# Side-chain changes in a nanobody modelled against a Variovorax transporter

The target is a Variovorax transporter, possibly a single domain of it: MNPDIQLRHDVFAQLNWDPAVNACDVDVCVENGVVTLRGEVADEAQRQAAERAARRTEGLTTLQNRLIVRDSAGLHTLTQRTA

The starting binder is a 126-residue nanobody (VHH): QVQLVESGGGLVQPGGSLRLSCAASGSSSSISYRGWYRQAPGKQRELVAHISYDGRAIYADSVKGRFTISRDNAKNTVYLQMNSLKPEDTAVYYCNELNIYDSGSSSKSARAYNSWGQGTQVTVSS

A model of the two together, with the target as the first chain:
Amino acid sequence: MNPDIQLRHDVFAQLNWDPAVNACDVDVCVENGVVTLRGEVADEAQRQAAERAARRTEGLTTLQNRLIVRDSAGLHTLTQRTA
Amino acid sequence: QVQLVESGGGLVQPGGSLRLSCAASGSSSSISYRGWYRQAPGKQRELVAHISYDGRAIYADSVKGRFTISRDNAKNTVYLQMNSLKPEDTAVYYCNELNIYDSGSSSKSARAYNSWGQGTQVTVSS
């Protein structure tokens, strides 16, 4: 049994449980109990929704939200765009 | 591909009980979370209950103490026992299976795939 793998699965479940979250391009990494969300989401609302969903996971203590908000070009440092 | 078939919905009086069943067929991972969601007309789909591959259950606040989720892994079936039903429980109930495929790498390797049933109507009315 690997507690980091269990935690990763539980966080994945929370992300997919929440209808406000599109987890399609979200990766969950867990090392030594530290959960990192990475990948891309459509906007800042999605980025915040993913963090809120992940934090509902029982046993989560440390979360790093490294999700990149996808602009028209998907660049990390660009400001959010709305339609 | 996982196919999910719900059964057990129907019309019931307030205070009554129903048991929903959801049988799964097709390829599933050994790491599967099963759940029930519901959607009333004009509302967003909401979680009702969720059960992990090792039997840990989570419930929406609105159903705690009244609904029980369970799973029978030998039959690939998940159940939702609904007691003390209220008119507010009226909705289409959807079965869900989340399969996780995990290579064991902590860096980025797990993938999650959702499957949904067609829904079964539950109506609580006198």

The site centres on a helical stretch of the target comprising Gln6, Arg8, His9, Asp10, Phe12, Ala13, Gln14, Asn16 and Trp17, together with Met1 and Pro19 in loops and Asp27 in a strand. Both chains are numbered sequentially, without an antibody numbering scheme.

Every structure and binding outcome described here is a computational prediction, not a measurement. Each variant mutates the binder and is compared with the template, the best design up to that point. The first template is the starting binder, which cannot be placed reliably on the target.

## CDR3 position 102 and CDR2 position 54

D102E lengthens an acidic side chain in CDR3, where the contacts of Asp102 cannot be assigned. After D102E, the predicted affinity for the target is higher, and the variant becomes the template. The complex now has a defined arrangement, yet Glu102 makes no consistent contact with the target. An indirect effect on the loop is possible, but the contacts do not explain the gain.

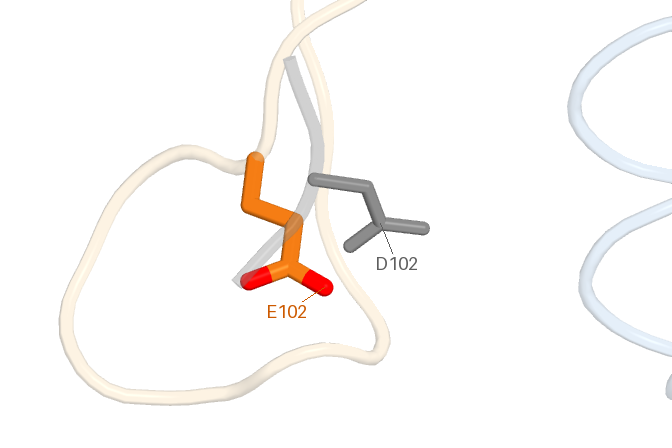
D102E, with the old side chain in gray and the new one in orange; target residues, blue in the close-ups, are too distant to appear here. The close-ups each come from a single predicted structure, whose polar contacts are dashed; only those that persist from model to model count as bonds in the text.

D54E makes the same substitution in CDR2, where Asp54 only grazes target Gln6. It likely makes the binder neither tighter nor looser than the template, and is not kept. Glu54 brushes target Met1 and Gln6, so the extra methylene appears to find no substantial partner in this arrangement.

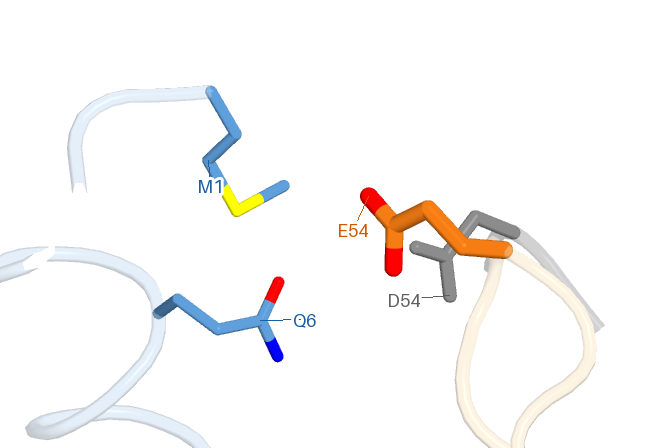
D54E beside target Met1 and Gln6.

## CDR1 and CDR3 around target His9

I31T puts a smaller, polar residue in place of Ile31 in CDR1, which has no persistent target contact at this stage. Adding I31T should make binding weaker. The variant cannot be positioned with confidence. With no direct contact to lose, the cause is uncertain, although isoleucine may help to shape CDR1.

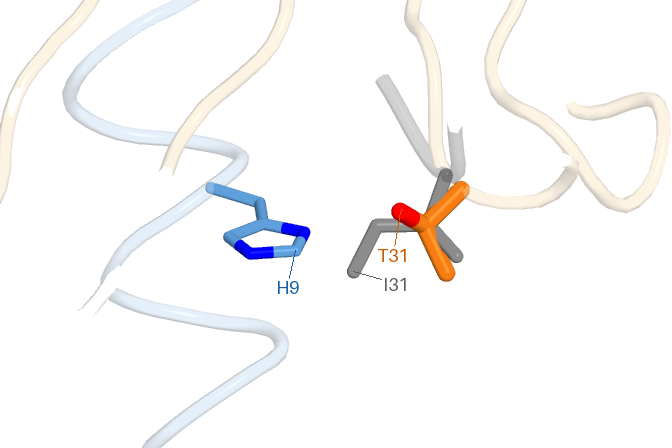
I31T near target His9.

I100L alters Ile100 in CDR3, which lies against target His9 and Phe12. By prediction, I100L is a loss for binding, and no dependable arrangement emerges. Leucine matches isoleucine in size and is similarly hydrophobic, but branches one carbon farther from the backbone. This suggests that side-chain shape matters, either for the fit against the two rings or for the conformation of the loop.

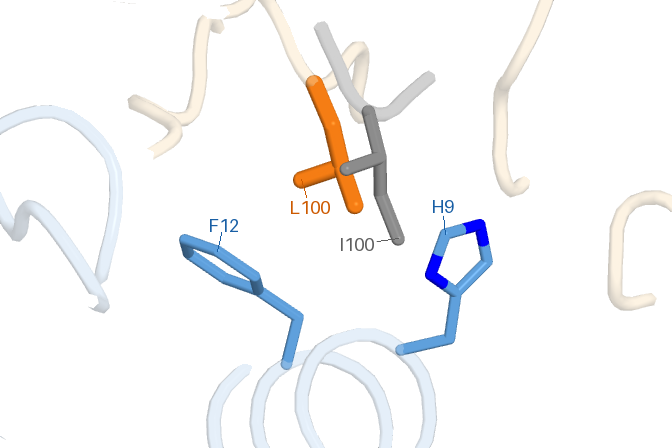
I100L with target His9 and Phe12.

Y33T removes the ring of Tyr33 in CDR1, which contacts target His9 and Ala13 and hydrogen-bonds to target Asp10. After Y33T, the computed affinity is about the same, and the template retains tyrosine. Thr33 makes only a glancing contact with target His9. The lost interactions would be expected to carry a cost, so the contacts leave this result unexplained.

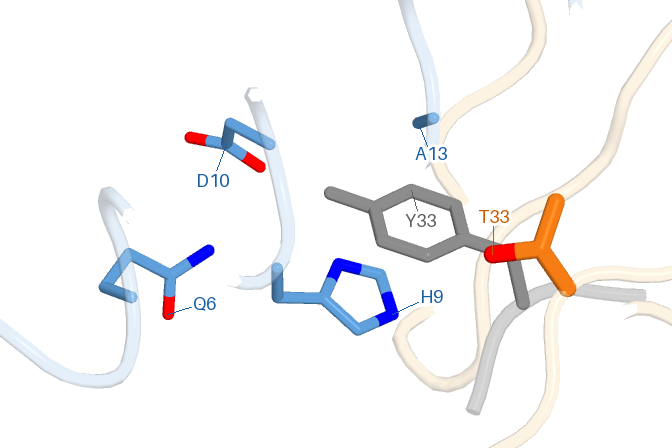
Y33T with target Gln6, His9, Asp10 and Ala13.

## Both ends of the target helix

I58F/A110L enlarges two hydrophobic residues. Ile58 in CDR2 rests on target Trp17, while Ala110 in CDR3 contacts target Arg8 and forms a backbone-to-backbone hydrogen bond with target Val28. The pair likely makes the binder tighter, and both mutations enter the template.

The binder shifts on the target. Phe58 lies against target Glu58, and Leu110 spans target Arg8 and Phe12. Binder Tyr33 gains contact with target Trp17, binder Asn96 hydrogen-bonds to that tryptophan, and binder Leu98 reaches target Ala13. In exchange, binder Leu47 leaves target Trp17, and hydrogen bonds are lost from binder Ser103 to target Asp27 and between the backbones of binder Lys108 and target Val30. Better burial of the helix's nonpolar surface may outweigh these losses, but neither mutation can be credited alone.

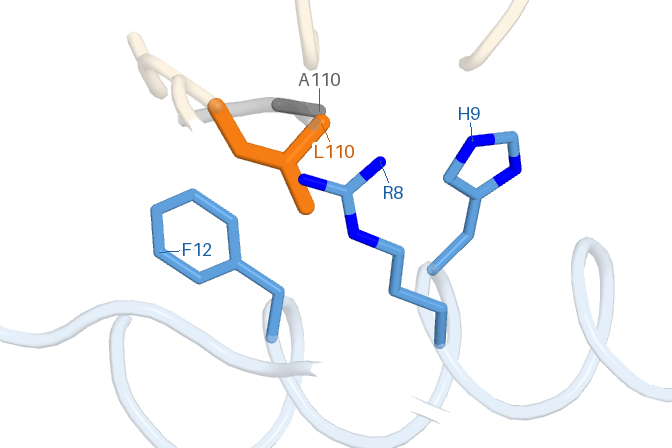
A110L with target Arg8, His9 and Phe12.

## The helix face from target Gln6 to Trp17

R56Y/L98V changes binder Arg56, which contacts target Gln6 and forms a salt bridge with target Asp10, and binder Leu98, which sits against target Ala13, Asn16 and Trp17. Adding the pair should make binding much weaker. The complex no longer settles into a credible arrangement. Tyrosine cannot supply the positive charge and valine has less reach than leucine, so either change, or both, could be responsible.

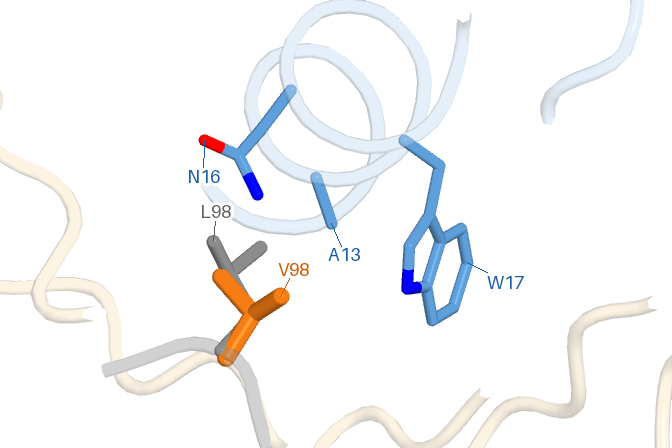
L98V with target Ala13, Asn16 and Trp17.

R56G/I100E removes the same arginine side chain and places an acid at binder Ile100, which now contacts target His9, Phe12 and Ala13. In the modelling, this combination is a large loss for binding, with no reliable placement. Glycine gives up the salt bridge to target Asp10, and a carboxylate is costly to bury against a largely nonpolar patch. The two effects cannot be separated.

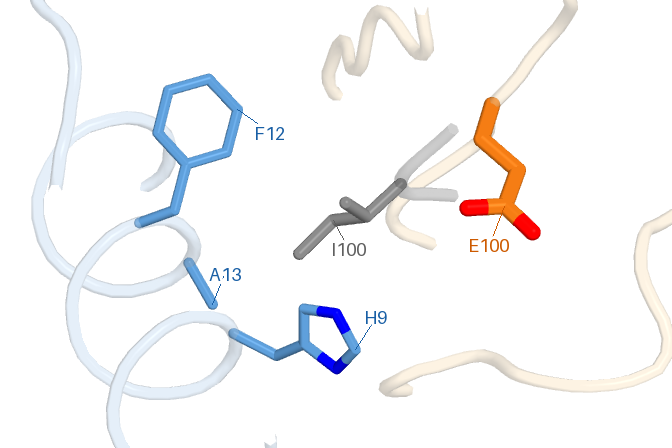
I100E with target His9, Phe12 and Ala13.

I31V trims one carbon from binder Ile31, which in the current template touches target His9. After I31V, the predicted affinity is lower. Val31 still contacts the histidine, though it may cover less of the ring. Taken with I31T, this suggests that the full isoleucine side chain is useful and that branching near the backbone is not sufficient.

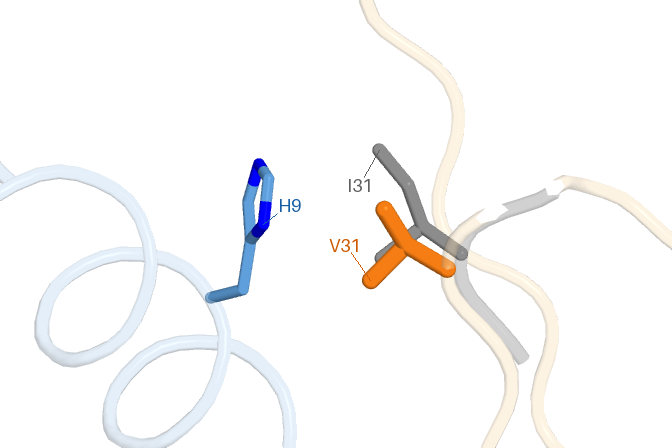
I31V against target His9.

## The flanks of the interface

L110Y introduces an aromatic ring at binder Leu110, which contacts target Arg8 and Phe12. It likely makes the binder looser than the template. Tyr110 hydrogen-bonds to target Arg8 and lies against target His9 and Phe12. Binder Ser107 gains hydrogen bonds to target Asp27 and the backbone of target Val28, while the backbone of binder Lys108 loses its bond to target Arg8. The added contacts bring no predicted benefit, perhaps because the ring displaces the loop from a better fit.

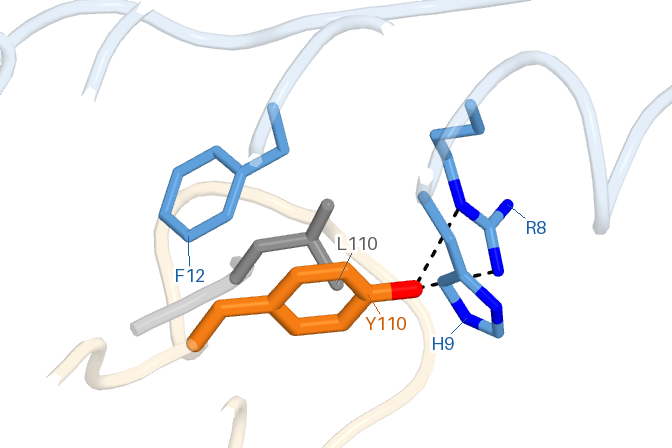
L110Y with target Arg8, His9 and Phe12.

F58Y adds a hydroxyl to binder Phe58, which rests against target Glu58. Adding F58Y should make binding weaker. Tyr58 contacts target Arg56 instead, and binder Ile31 picks up target Met1. Hydrogen bonds disappear from binder Asn96 to target Trp17 and from binder Asn114 to the backbone of target Asn16. The hydroxyl may nudge the binder enough to disturb this end of the helix.

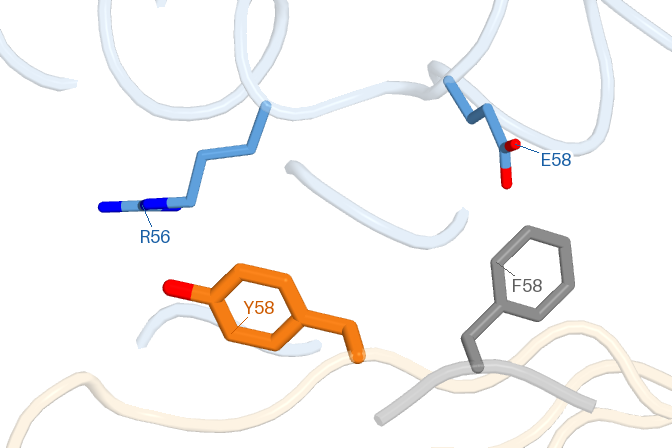
F58Y at binder position 58, with target Arg56 and Glu58.

## CDR3 along the helix

L98S/S107N alters binder Leu98, the partner of target Ala13, Asn16 and Trp17, and binder Ser107, whose backbone hydrogen-bonds to target Arg8. The calculations mark the pair as a large loss for binding. Ser98 hydrogen-bonds to target Asn16, and Asn107 has no lasting target contact. Binder Glu102 gains a salt bridge with target Arg8, binder Asn114 trades its bond to the backbone of target Asn16 for one to the side chain, and binder Ala112 leaves target Phe12. The new polar interactions apparently cannot replace the hydrophobic packing, although the two mutations are confounded.

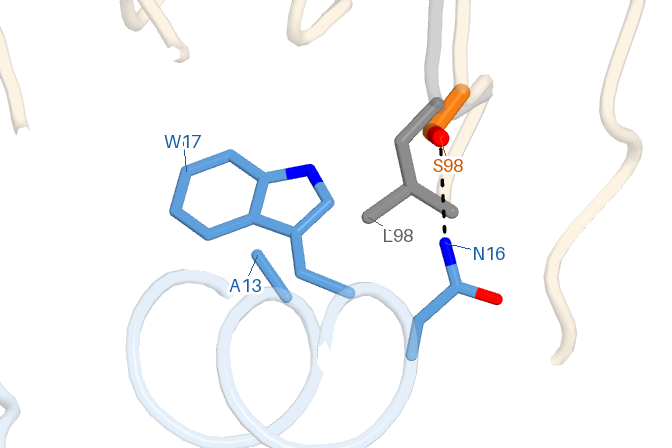
L98S with target Ala13, Asn16 and Trp17.

L98G, made on its own, deletes the side chain that lies against target Ala13, Asn16 and Trp17. After L98G, the predicted affinity is far lower, and the binder has no well-defined position. Glycine would leave a gap over the helix and make CDR3 more flexible. This variant isolates position 98 and, consistent with the pairs containing valine or serine, points to a need for leucine's nonpolar bulk.

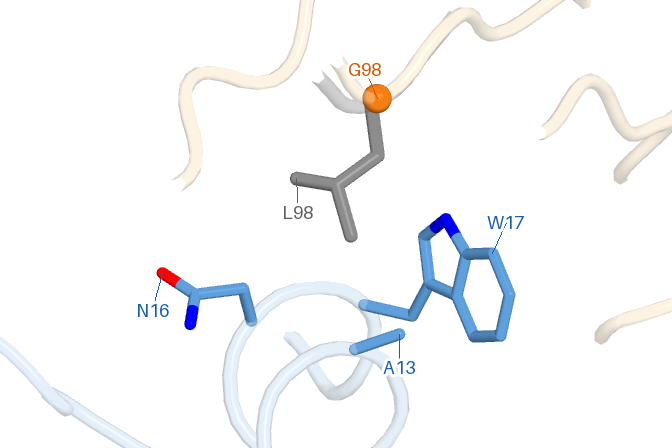
L98G with target Ala13, Asn16 and Trp17.

K108I/L110S changes binder Lys108, whose backbone hydrogen-bonds to target Arg8, and binder Leu110, which covers target Arg8 and Phe12. Together they likely make the binder looser. Ile108 contacts target Asp27, and Ser110 retains only target Phe12. Binder Tyr53 and Glu102 both reach target His9, and Glu102 also forms a salt bridge with target Arg8. Reduced nonpolar cover at position 110 is a plausible cause, but setting a hydrophobe beside an aspartate may also contribute.

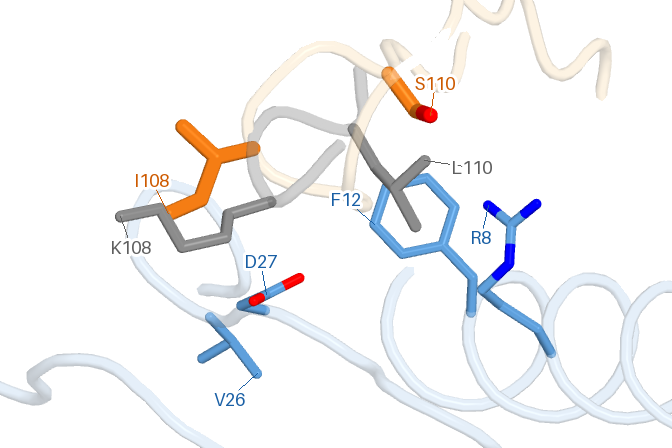
K108I/L110S with target Arg8, Phe12, Val26 and Asp27.

S107L places a hydrophobic side chain at binder Ser107, which bonds to target Arg8 through its backbone. Adding S107L should make binding essentially no different, and serine stays. Leu107 skims target Asp27, and binder Ile100 loses contact with target His9. The leucine seems to find little nonpolar surface to bury at this edge.

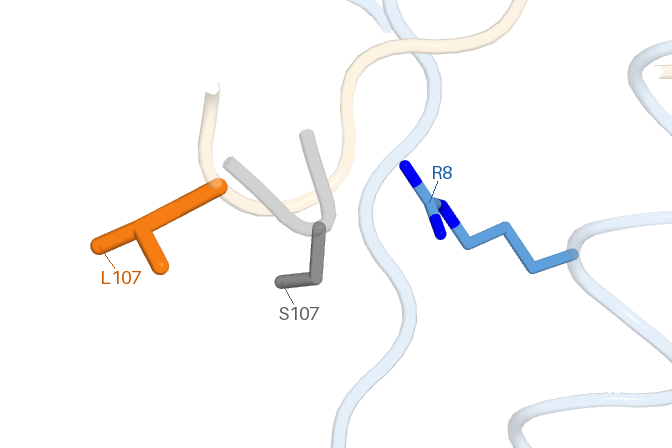
S107L near target Arg8.

## CDR1 and CDR2 near the target's N-terminus

I31Y substitutes a large aromatic residue for binder Ile31, the neighbour of target His9. The prediction makes I31Y a large loss for binding. Tyr31 holds no stable contact with the target, and binder Asn114 loses its hydrogen bond to the backbone of target Asn16. Since smaller, more polar and larger replacements all fare worse in the models, this position appears to suit the particular size and shape of isoleucine.

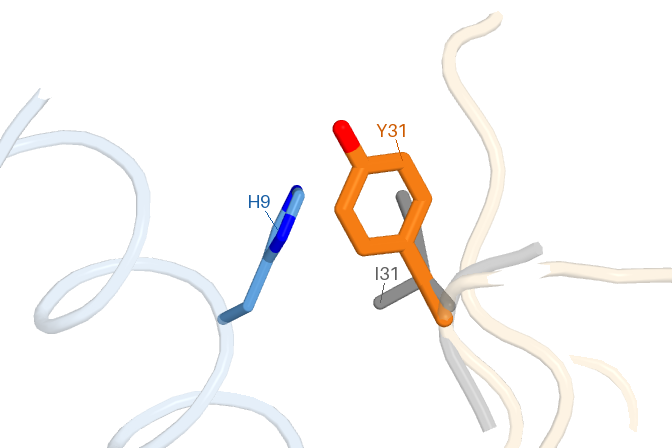
I31Y near target His9.

D54E is now made in a template carrying Phe58 and Leu110, where binder Asp54 still only brushes target Gln6. After D54E, the predicted affinity is higher, and the mutation is kept. Glu54 itself merely grazes target Met1. Elsewhere, binder Tyr33 gains a hydrogen bond to the backbone of target His9, binder Tyr37 gains one to the backbone of target Trp17, and binder Leu47 returns to that tryptophan. Binder Phe58 leaves target Glu58, binder Asn96 loses its bond to target Trp17, and binder Ile100 leaves target His9. The benefit probably comes from this reseating on the helix. The earlier neutral prediction for D54E suggests that its effect depends on the surrounding sequence.

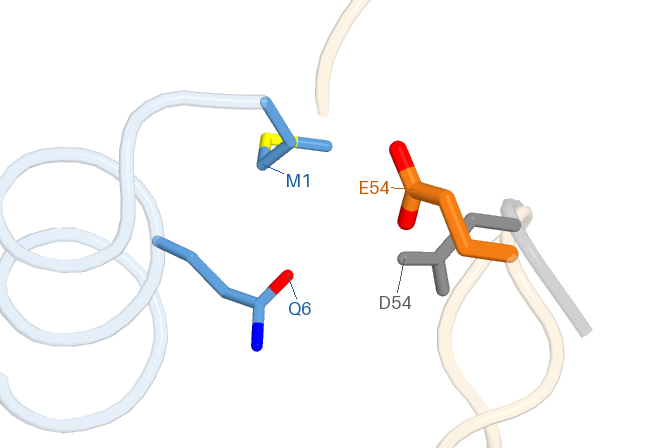
D54E near target Met1 and Gln6.

## The assembled interface

The best design overall carries D54E/I58F/D102E/A110L. It is predicted to bind far better than the starting nanobody, although its modelled interface is only moderately certain.

Its sequence is: QVQLVESGGGLVQPGGSLRLSCAASGSSSSISYRGWYRQAPGKQRELVAHISYEGRAFYADSVKGRFTISRDNAKNTVYLQMNSLKPEDTAVYYCNELNIYESGSSSKSLRAYNSWGQGTQVTVSS

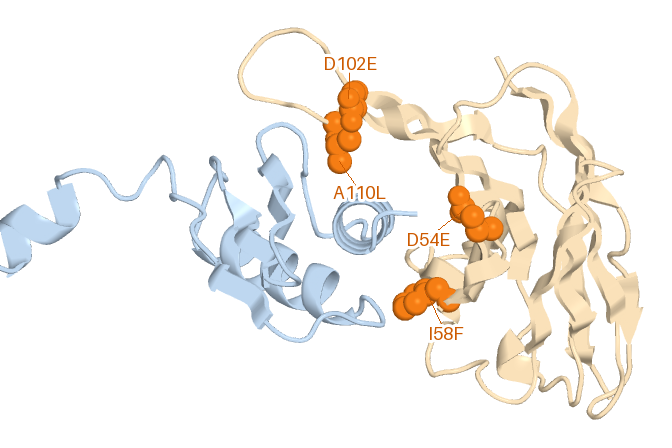
The final complex, with the target in pale blue, the binder in pale orange and the side chains that differ from the start as orange spheres.

The predictions favor a binder that covers the exposed face of the target helix with well-fitted aliphatic side chains. Binder Leu98, over target Ala13, Asn16 and Trp17, has strong support. Binder Ile100 lies on target Phe12 and Ala13, binder Leu110 on target Arg8, His9 and Phe12, and binder Ile31 on target His9. At one end, target Trp17 is surrounded by binder Tyr33, Tyr37, Leu47, His50, Phe58 and Leu98, with phenylalanine preferred to tyrosine at position 58.

Toward the other end, the models favor a positive charge from binder Arg56, which pairs with target Asp10 and hydrogen-bonds to target Gln6, although it is only ever replaced alongside another mutation. Binder Tyr33 also bonds to target Asp10, but threonine is tolerated there in an earlier template. Glutamate is favored at binder positions 54 and 102, apparently for indirect reasons.

The predictions argue against shrinking the aliphatic residues or making them polar, against tyrosine at binder positions 31 and 110, and against even the change from isoleucine to leucine at 100. In these variants, new hydrogen bonds and salt bridges around target Arg8 and Asn16 do not make up for a poorer nonpolar fit on the helix.